# A nanobody against a bacterial IS200-like transposase domain

The target is a bacterial transposase IS200-like domain-containing protein.

Target sequence: MPDYRRAIVPGGTFFFTVVTFDRNPILTSDLSRQTLRRAWKTIQRKHPFKCDTICLLPEHLHCMWTLPENDSNYSLCWAAIKALFSKYYLITGGADGSRSISRQRKGGAAIWRRRYWEHCIRDEQDYKRHVDYIHYNPVKHNLVKNVSEWKWSSFHRYKAKGYYPDGWGENDTEVLTVAGEFGE

Starting nanobody, numbered sequentially along the chain: QVQLVESGGGSVQAGGSLRLSCAASGVILRLYGVGWFRQAPGKQREFVAAIIGSGGATYYADSVKGRFTITRDNAKNTMYLQMDSLKPEDTAVYYCNAGQPEVGGLDDDYWGQGTQVTVSS

Predicted complex (target, then binder):
Amino acid sequence: MPDYRRAIVPGGTFFFTVVTFDRNPILTSDLSRQTLRRAWKTIQRKHPFKCDTICLLPEHLHCMWTLPENDSNYSLCWAAIKALFSKYYLITGGADGSRSISRQRKGGAAIWRRRYWEHCIRDEQDYKRHVDYIHYNPVKHNLVKNVSEWKWSSFHRYKAKGYYPDGWGENDTEVLTVAGEFGE
Amino acid sequence: QVQLVESGGGSVQAGGSLRLSCAASGVILRLYGVGWFRQAPGKQREFVAAIIGSGGATYYADSVKGRFTITRDNAKNTMYLQMDSLKPEDTAVYYCNAGQPEVGGLDDDYWGQGTQVTVSS
């Protein structure tokens, strides 16, 4: 039996990969984005984690959170977000009048995988490596050719703020050579 | 109510130094991506420096690397910008910023009112 433990680093910054059940590609629909925003804001108000970086893909998301000082309970936050998303998604999934995968799953399926990947950010280089991985991820998955073409990403905020030079993410062999495990 | 209050601006000769401060209330700066931006007359607001995450990862515009240093004092809930080797092209209103991305969209950040920095040749 593998000896696996969640990181307990109060006030740390953490990278997450969270995946839908069976990699069902539901997350980027208008309904899912609205629903996830509702769940996320609700839990964030109760447990004020800070989201540093996020990219939403059809069947998974990557993000980075910084927790309040003396707080290490990101597991509670994810459990609550997933539960509230599932509740709202199933209630509103039929309201738009579309036949969807969510109606098939209402009868007994989880919407999310139970487990998620987490990594505690160790230092500045590790931080920047994970930020770049998150923003490059749609290109890595062949969803777009350039990172600027993916709407559901904090890349646009980072670019607007000037954190990236012009042209970053367009011919990025440097990003493609980044080593490490990212929970995909 | 979130408030960001800049101070430490002023006039200085080229080659001089200034230290800007941004004191925050209603938000914990350690939990926000925080940074400095500046706007010269007739120009768009541009990025200067940012400090993000629990470990204080820093980002700098190329035009200020090696001359400016951003730091954060979590106990005082205050962010600083040490500006050394100042040049006339650093003349601008400097703004403190704090914020975070929102899931699935861009969100408005909190901004200070700005502090003037003037560098004479």
């Amino acid at each position: 039996m593998p000896d696996y433990r969640r990181a307990i680093v109060p006030g740390g910054t953490f990278f997450f990969t969270v995946v839908t059940f069976d990699r069902n590609p539901i997350l980027t629909s208008d309904l899912s984005r609205q629903t996830l925003r509702r769940a996320w804001k609700t839990i964030q108000r109760k447990h004020p984690f800070k989201c540093d970086t996020i990219c939403l893909l059809p069947e998974h998301l990557h993000c980075m959170w910084t927790l309040p000082e003396n707080d290490s309970n990101y597991s509670l936050c994810w459990a609550a977000i997933k539960a509230l998303f599932s509740k709202y998604y199933l209630i509103t999934g039929g309201a738009d009048g579309s036949r969807s995968i969510s109606r098939q799953r209402k009868g007994g399926a989880a919407i999310w995988r139970r487990r998620y990947w987490e990594h505690c950010i160790r230092d500045e280089q590790d931080y920047k490596r994970h930020v770049d991985y998150i923003h490059y991820n749609p290109v890595k998955h062949n969803l777009v050719k350039n990172v600027s073409e993916w709407k559901w990403s904090s890349f646009h905020r980072y670019k607007a703020k000037g954190y990236y030079p012009d042209g970053w993410g367009e011919n990025d062999t440097e990003v493609l050579t980044v080593a490490g495990e990212f929970g995909e | 109510q979130v408030q960001l209050v800049e101070s430490g601006g002023g006039s200085v000769q080229a080659g001089g130094s200034l230290r800007l401060s941004c004191a925050a209330s209603g938000v914990i700066l350690r939990l926000y991506g925080v940074g400095w931006f500046r706007q010269a007359p007739g120009k768009q607001r541009e990025f200067v420096a940012a400090i993000i995450g629990s470990g204080g990862a820093t980002y700098y515009a190329d035009s200020v690397k090696g001359r400016f240093t951003i730091t954060r004092d979590n106990a005082k809930n205050t962010m600083y910008l040490q500006m050394d080797s100042l040049k006339p092209e650093d003349t601008a209103v400097y703004y403190c910023n704090a914020g975070q991305p929102e899931v699935g969209g861009l969100d408005d950040d909190y901004w200070g009112q700005g502090t003037q920095v003037t560098v004479s040749s």

The structures and binding effects described here all come from computation, and none was measured.

## The middle of CDR3

The first variant combined two edits, Glu102 to Gly and Val103 to Ile. Glu102 had formed a salt bridge with the target's Lys41. Val103 had nestled against target Leu36, Trp40 and Ile54, with a backbone hydrogen bond to Arg37.

The pair was a predicted loss for binding, so the starting sequence remained the working design. Gly102 made no lasting contact, while Ile103 touched all four of valine's partners but lacked the hydrogen bond. Either the missing salt bridge or the extra bulk could have been responsible.

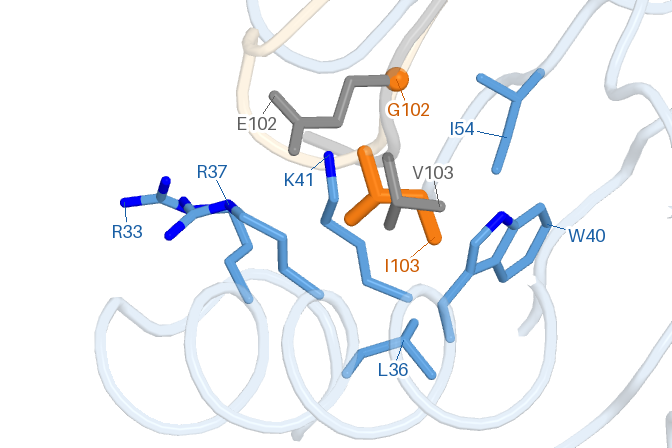
Glu102 to Gly and Val103 to Ile near target Leu36, Arg37, Trp40, Lys41 and Ile54, with old side chains gray, new ones orange and target residues blue. Only one of the repeated predictions is pictured each time, with dashes for its possible hydrogen bonds; the discussion ignores those that don't recur across predictions.

Next came Gly99 to Gln, at a residue that had only grazed the target's Lys50 and Arg157. In this variant, the binder's predicted hold was much weaker, and no reliable bound arrangement emerged. Glycine fits tight spaces and allows unusual backbone angles, and the loop may have needed either property.

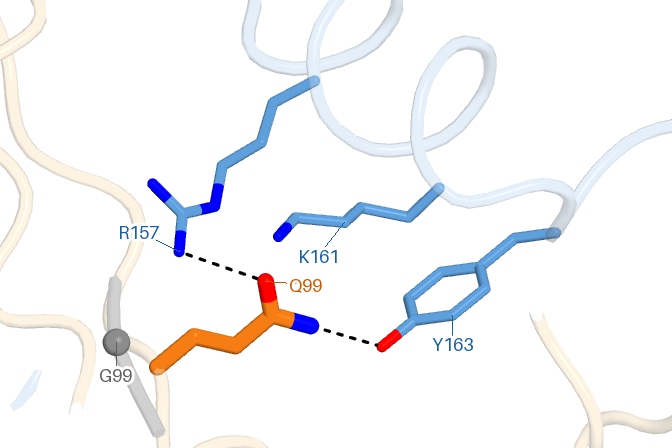
Gly99 to Gln, shown with target Arg157, Lys161 and Tyr163.

Val103 to Trp put the largest side chain where valine had met the target's Leu36, Trp40 and Ile54. This form was predicted to grip the target far less tightly. Tryptophan reached Arg37, Trp40 and Ile54 but lost Leu36 and the backbone hydrogen bond. The binder's Gln100 also exchanged its hydrogen bonds to target Gln44 and Cys51 for one to Arg157. The patch was hydrophobic, but the big ring apparently could not fit without shifting the loop.

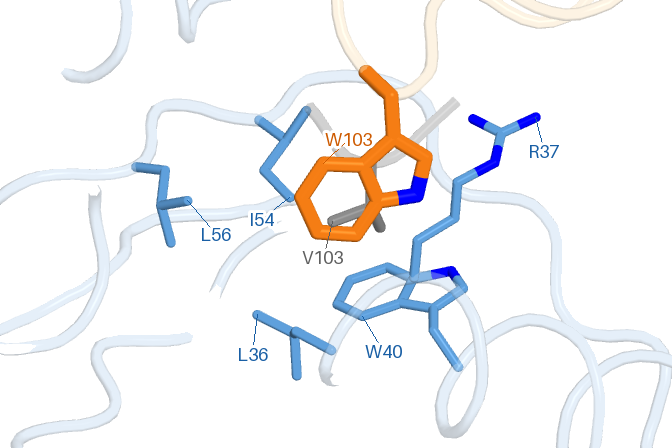
Val103 to Trp among target Leu36, Arg37, Trp40, Ile54 and Leu56.

Pro101 to Leu changed a residue that had rested against the target's Cys51, Asp52, Ser154 and Arg157. The edit left the nanobody a stronger predicted binder and entered the working design. Leucine kept Cys51, Ser154 and Arg157 and touched Thr53 in place of Asp52. Its longer, branched side chain probably filled this spot better, enough to outweigh binder Gln100 losing its contacts with target Gln44, Lys50 and Cys51.

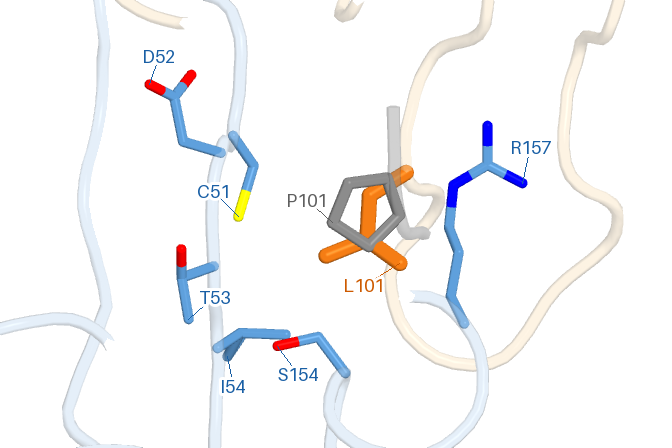
Pro101 to Leu beside target Cys51, Asp52, Thr53, Ser154 and Arg157.

Leu101 to Met then swapped that leucine, with its hold on target Cys51, Thr53, Ser154 and Arg157, for an unbranched chain. With methionine, the complex was expected to be less stable, and leucine stayed. Met101 kept Ser154 and Arg157 and formed a backbone hydrogen bond with Cys51, but no longer packed against Cys51 or Thr53. Shape seemed to matter here as well as hydrophobicity.

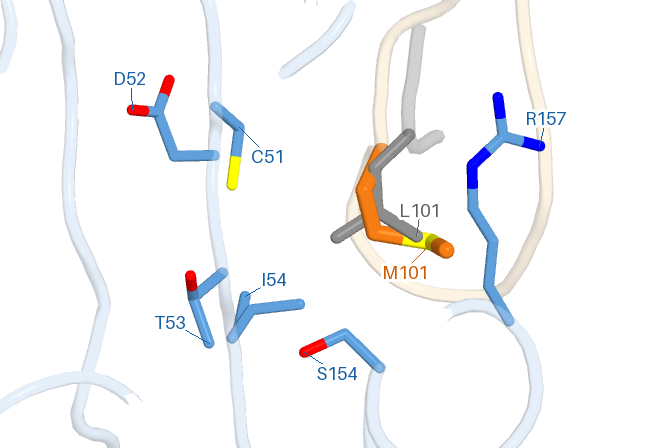
Leu101 to Met with target Cys51, Thr53, Ser154 and Arg157.

## The flanks of CDR3 and neighboring CDR1

Asp107 to Pro replaced an acid that had lain against the target's Arg157 and formed a salt bridge with it. The predicted verdict was a loss. Proline only brushed the arginine. Losing the charge pair was the likeliest cause, though proline's rigid backbone may have contributed.

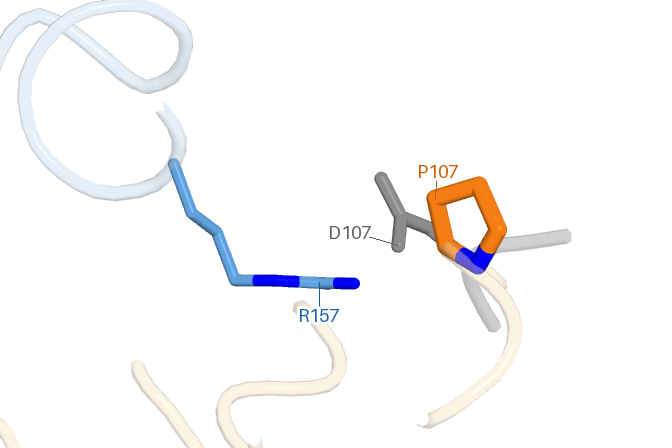
Asp107 to Pro near target Arg157, with the old binder laid onto the new pose.

In CDR1, Tyr32 to Gln altered a residue that had only marginal contact with the target's Lys50. The edit was a loss for predicted binding. Glutamine touched Lys50 just as lightly, and the binder's Ile52 even gained a contact with target Tyr158, so the contacts did not explain the result. The aromatic ring may have supported the binder's own loops.

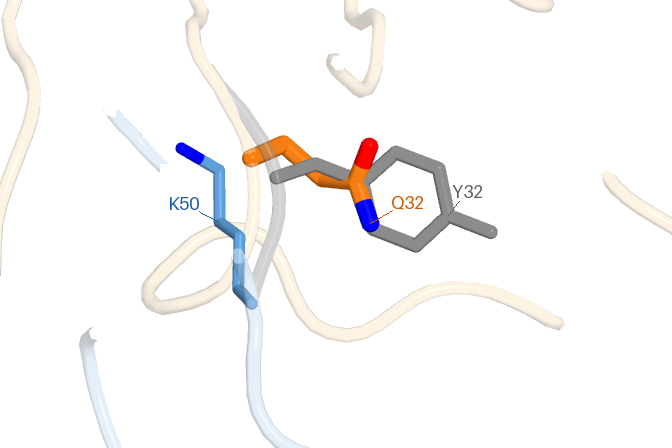
Tyr32 to Gln next to target Lys50.

Back in CDR3, Leu106 to Tyr changed a side chain with no consistent target partner. The variant's modelled hold was about the same, and it was not adopted. Tyrosine found no stable partner either, while the binder's Leu101 lost contact with target Arg157. A larger ring seemed to offer nothing here.

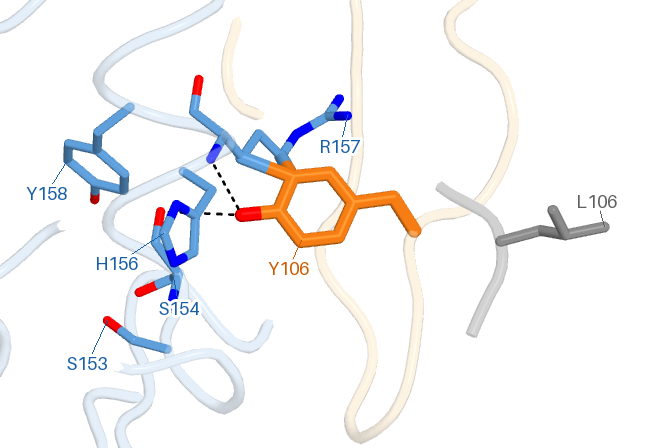
Leu106 to Tyr, shown with target Ser153, Ser154, His156, Arg157 and Tyr158.

Leu106 to Asp put a negative charge at the same unengaged position. This form was predicted to grip more tightly and became the working design. Aspartate also made no lasting contact, and the only addition was between binder Ile52 and target Tyr158, so the cause was unclear. An acid may have suited the lysines and arginines on this face from a distance, or been more comfortable in water than leucine.

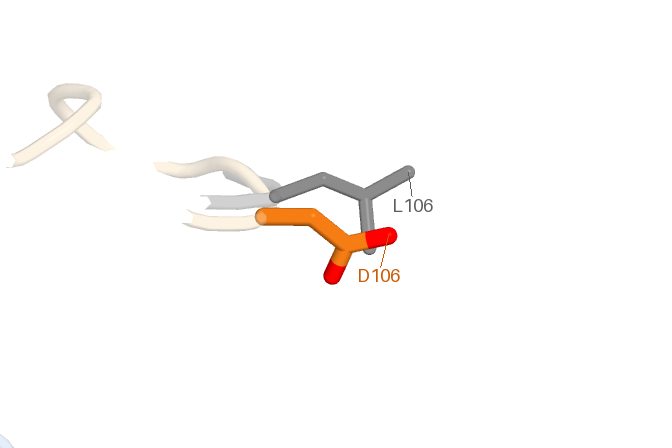
Leu106 to Asp, with no target residue close enough to be drawn.

Glu102 to Asp shortened an acid that by now only skimmed the target's Lys41. It left the nanobody a weaker predicted binder, even though Asp102 formed a salt bridge with Lys41. The neighboring Leu101 lost its contact with target Thr53, suggesting that the shorter acid reached its partner at the expense of the loop's packing.

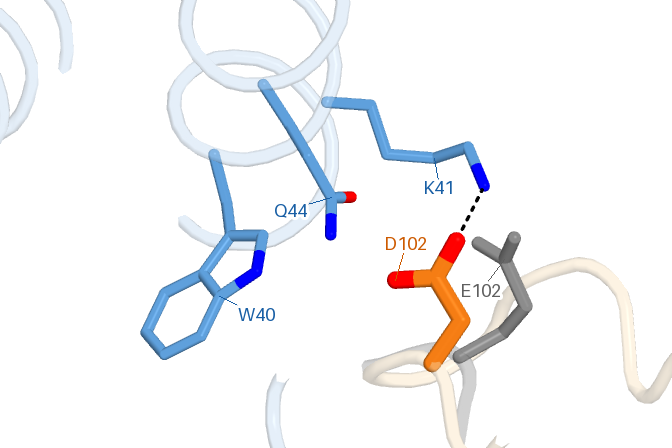
Glu102 to Asp near target Trp40, Lys41 and Gln44.

## CDR2, CDR1 and the base of CDR3

One variant paired Ile52 to Leu in CDR2 with Asn97 to Ser at the base of CDR3. Ile52 had sat against the target's Tyr127 and Tyr158, and Asn97 had hydrogen-bonded to its Lys161.

With both edits, the complex was expected to be more stable, and both were carried forward. Leu52 kept the two tyrosines and also reached Tyr163, while Ser97 hardly met Lys161. A better fit among the aromatic rings was a plausible reason, but this variant alone could not apportion the credit.

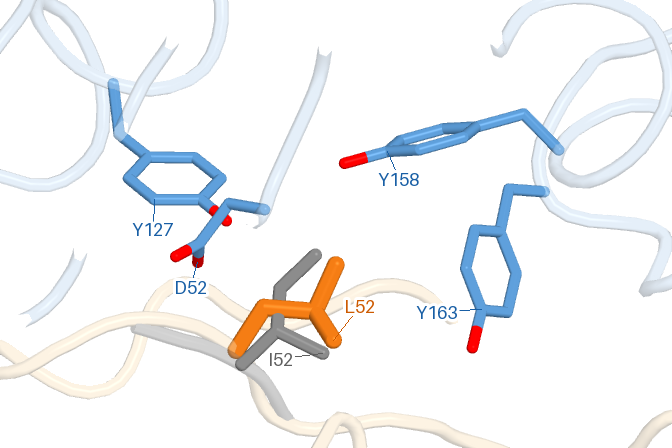
Ile52 to Leu among target Asp52, Tyr127, Tyr158 and Tyr163.

Another pair was Leu31 to Tyr and Asp109 to Gln. Leu31 had lain against the target's Lys50, Thr66 and Pro68, and Asp109 had formed salt bridges with its Arg157 and Lys161.

The computed verdict was a large loss. Tyr31 left Lys50, spread along target Thr66 through Glu69 and hydrogen-bonded to the Glu69 backbone. Gln109 lost both salt bridges and kept only faint contact with Lys161. Removing that charge could well have been costly, although the tyrosine may have shared the blame.

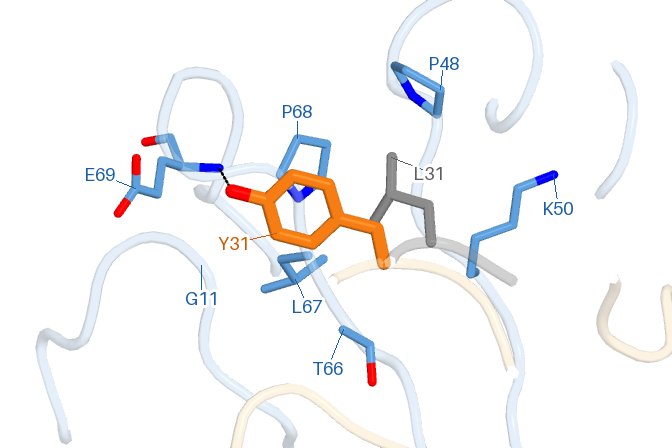
Leu31 to Tyr beside target Lys50, Thr66, Leu67, Pro68 and Glu69.

Gly53 to Asp added a charged side chain in CDR2, where the glycine's backbone had hydrogen-bonded to the target's Asp52. This was a large predicted loss for binding, and the variant had no dependable bound structure. Crowding was a likely cause, perhaps worsened by placing one acid beside another.

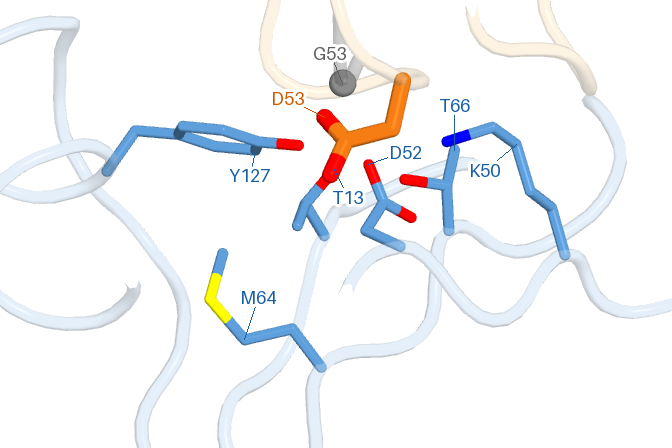
Gly53 to Asp near target Thr13, Lys50, Asp52, Thr66 and Tyr127, with the variant laid onto the earlier design's pose.

Gly53 to Ser tried a small, neutral side chain at the same contact with target Asp52. The binder's predicted hold was weaker, though less drastically. Ser53 touched target Tyr127 but lost the bond to Asp52, and the adjacent Ser54 lost its contact with target Gly12 and some of its hydrogen bonding to Thr13. Even a small addition seemed to displace this turn.

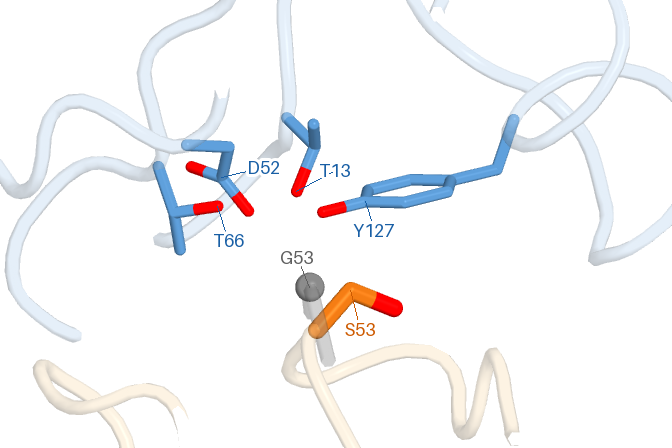
Gly53 to Ser with target Thr13, Asp52, Thr66 and Tyr127.

Leu31 to Ile and Gly53 to Trp came together, changing both the leucine against target Lys50, Thr66 and Pro68 and the glycine bonded to target Asp52. This form was predicted to grip far less tightly, with no trustworthy placement on the target. Given the other results at position 53, tryptophan was the main suspect, but isoleucine's effect could not be separated.

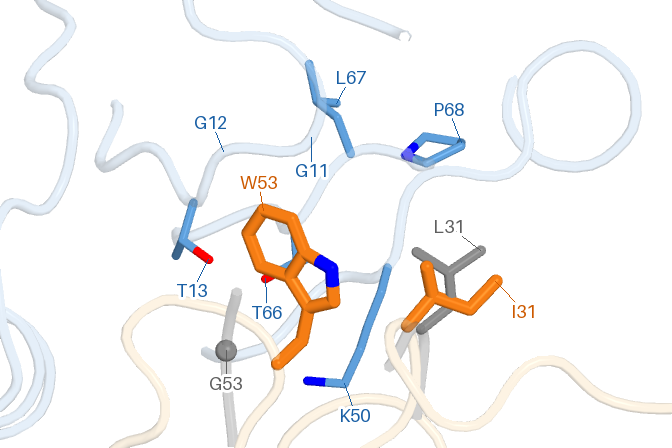
Leu31 to Ile and Gly53 to Trp near target Thr13, Lys50, Thr66 and Pro68, with the variant laid onto the earlier design's pose.

Arg30 to Gln removed a charge from CDR1. The arginine had hydrogen-bonded to the backbones of target Gly11 and Leu67 and leaned on Gly11 and Glu69. The edit left the nanobody about as good a predicted binder, and the working design kept arginine. Glutamine preserved both hydrogen bonds and lay against Thr66 and Glu69, suggesting that donating hydrogen bonds mattered more here than charge.

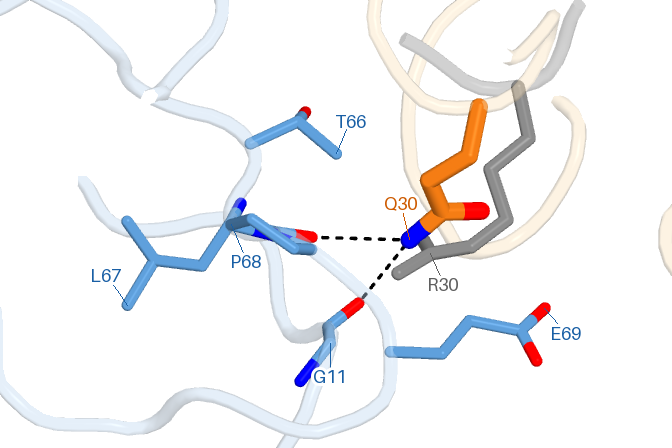
Arg30 to Gln beside target Gly11, Thr66, Leu67 and Glu69.

Leu31 to Arg introduced a charge where leucine had covered the target's Lys50, Thr66 and Pro68. With arginine, the complex was expected to be much less stable. Only the Pro68 contact survived, and in CDR3, Asp107 lost its salt bridge to target Arg157 while Leu101 lost target Thr53. A long, positive side chain probably suited this spot beside Lys50 poorly and disturbed the binder's overall seating.

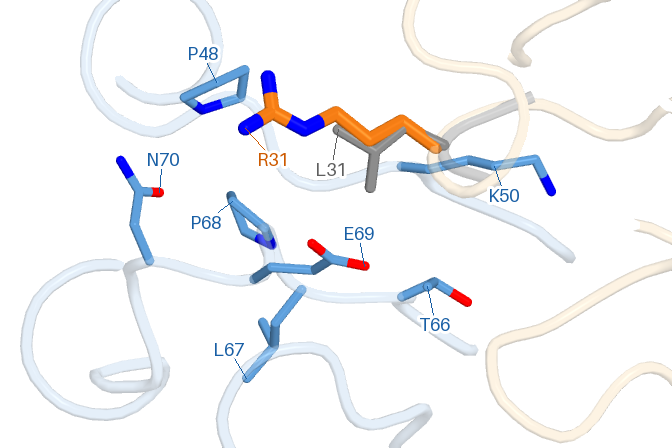
Leu31 to Arg near target Lys50, Thr66, Pro68 and Glu69.

Leu52 to Ile restored the original residue where leucine had touched target Tyr127, Tyr158 and Tyr163, leaving Ser97 in place. The predicted verdict was a large loss. Isoleucine kept Tyr158 and Tyr163 but lost Tyr127. This showed that leucine mattered alongside Ser97, probably because branching farther from the backbone let it reach all three rings.

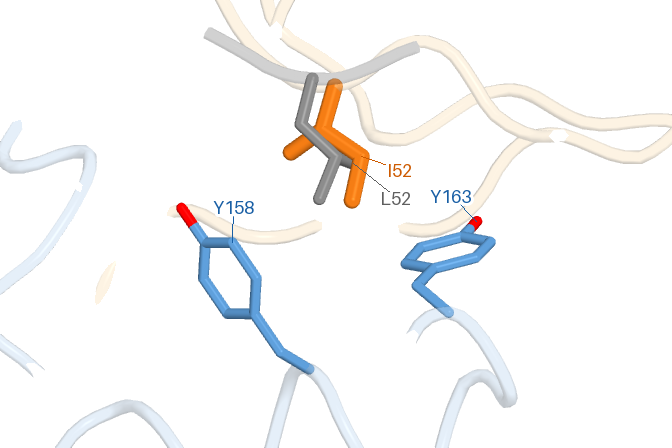
Leu52 to Ile with target Tyr158 and Tyr163, with the old binder laid onto the new pose.

## The whole interface

The best design overall carried Ile52 to Leu, Asn97 to Ser, Pro101 to Leu and Leu106 to Asp. It was predicted to bind far better than the starting nanobody, with a confidently modelled interface.

Final sequence: QVQLVESGGGSVQAGGSLRLSCAASGVILRLYGVGWFRQAPGKQREFVAAILGSGGATYYADSVKGRFTITRDNAKNTMYLQMDSLKPEDTAVYYCSAGQLEVGGDDDDYWGQGTQVTVSS

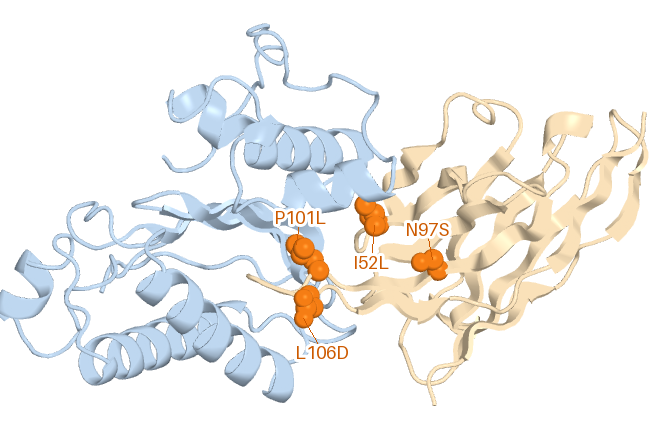
The whole final complex, with the target pale blue, the binder pale orange and the side chains that differ from the start as orange spheres.

For this target, the predictions favored well-fitted aliphatic side chains at several binder positions: Leu52 among target Tyr127, Tyr158 and Tyr163, Leu101 against Cys51 and Thr53, Val103 against Trp40 and Ile54, and Leu31 against Thr66 and Pro68. Even similar residues, such as isoleucine at 52 or methionine at 101, fared worse.

They also favored acids in CDR3. Binder Asp107 paired with target Arg157, and Asp109 with both Arg157 and Lys161, although Asp109 was never changed alone. Asp106 helped without a direct contact, and position 102 preferred glutamate to aspartate. Position 30 accepted either arginine or glutamine as a hydrogen-bond donor. The binder's Phe47, Ala50, Ser54, Ala57, Thr58 and Tyr59 also carried the interface but were never varied.

The predictions argued against adding side chains at binder Gly53 or Gly99, putting tryptophan at 103 or arginine at 31, and replacing Tyr32 with glutamine. Above all, they favored keeping the loops closely seated, since a new hydrogen bond or salt bridge often failed to make up for packing lost nearby.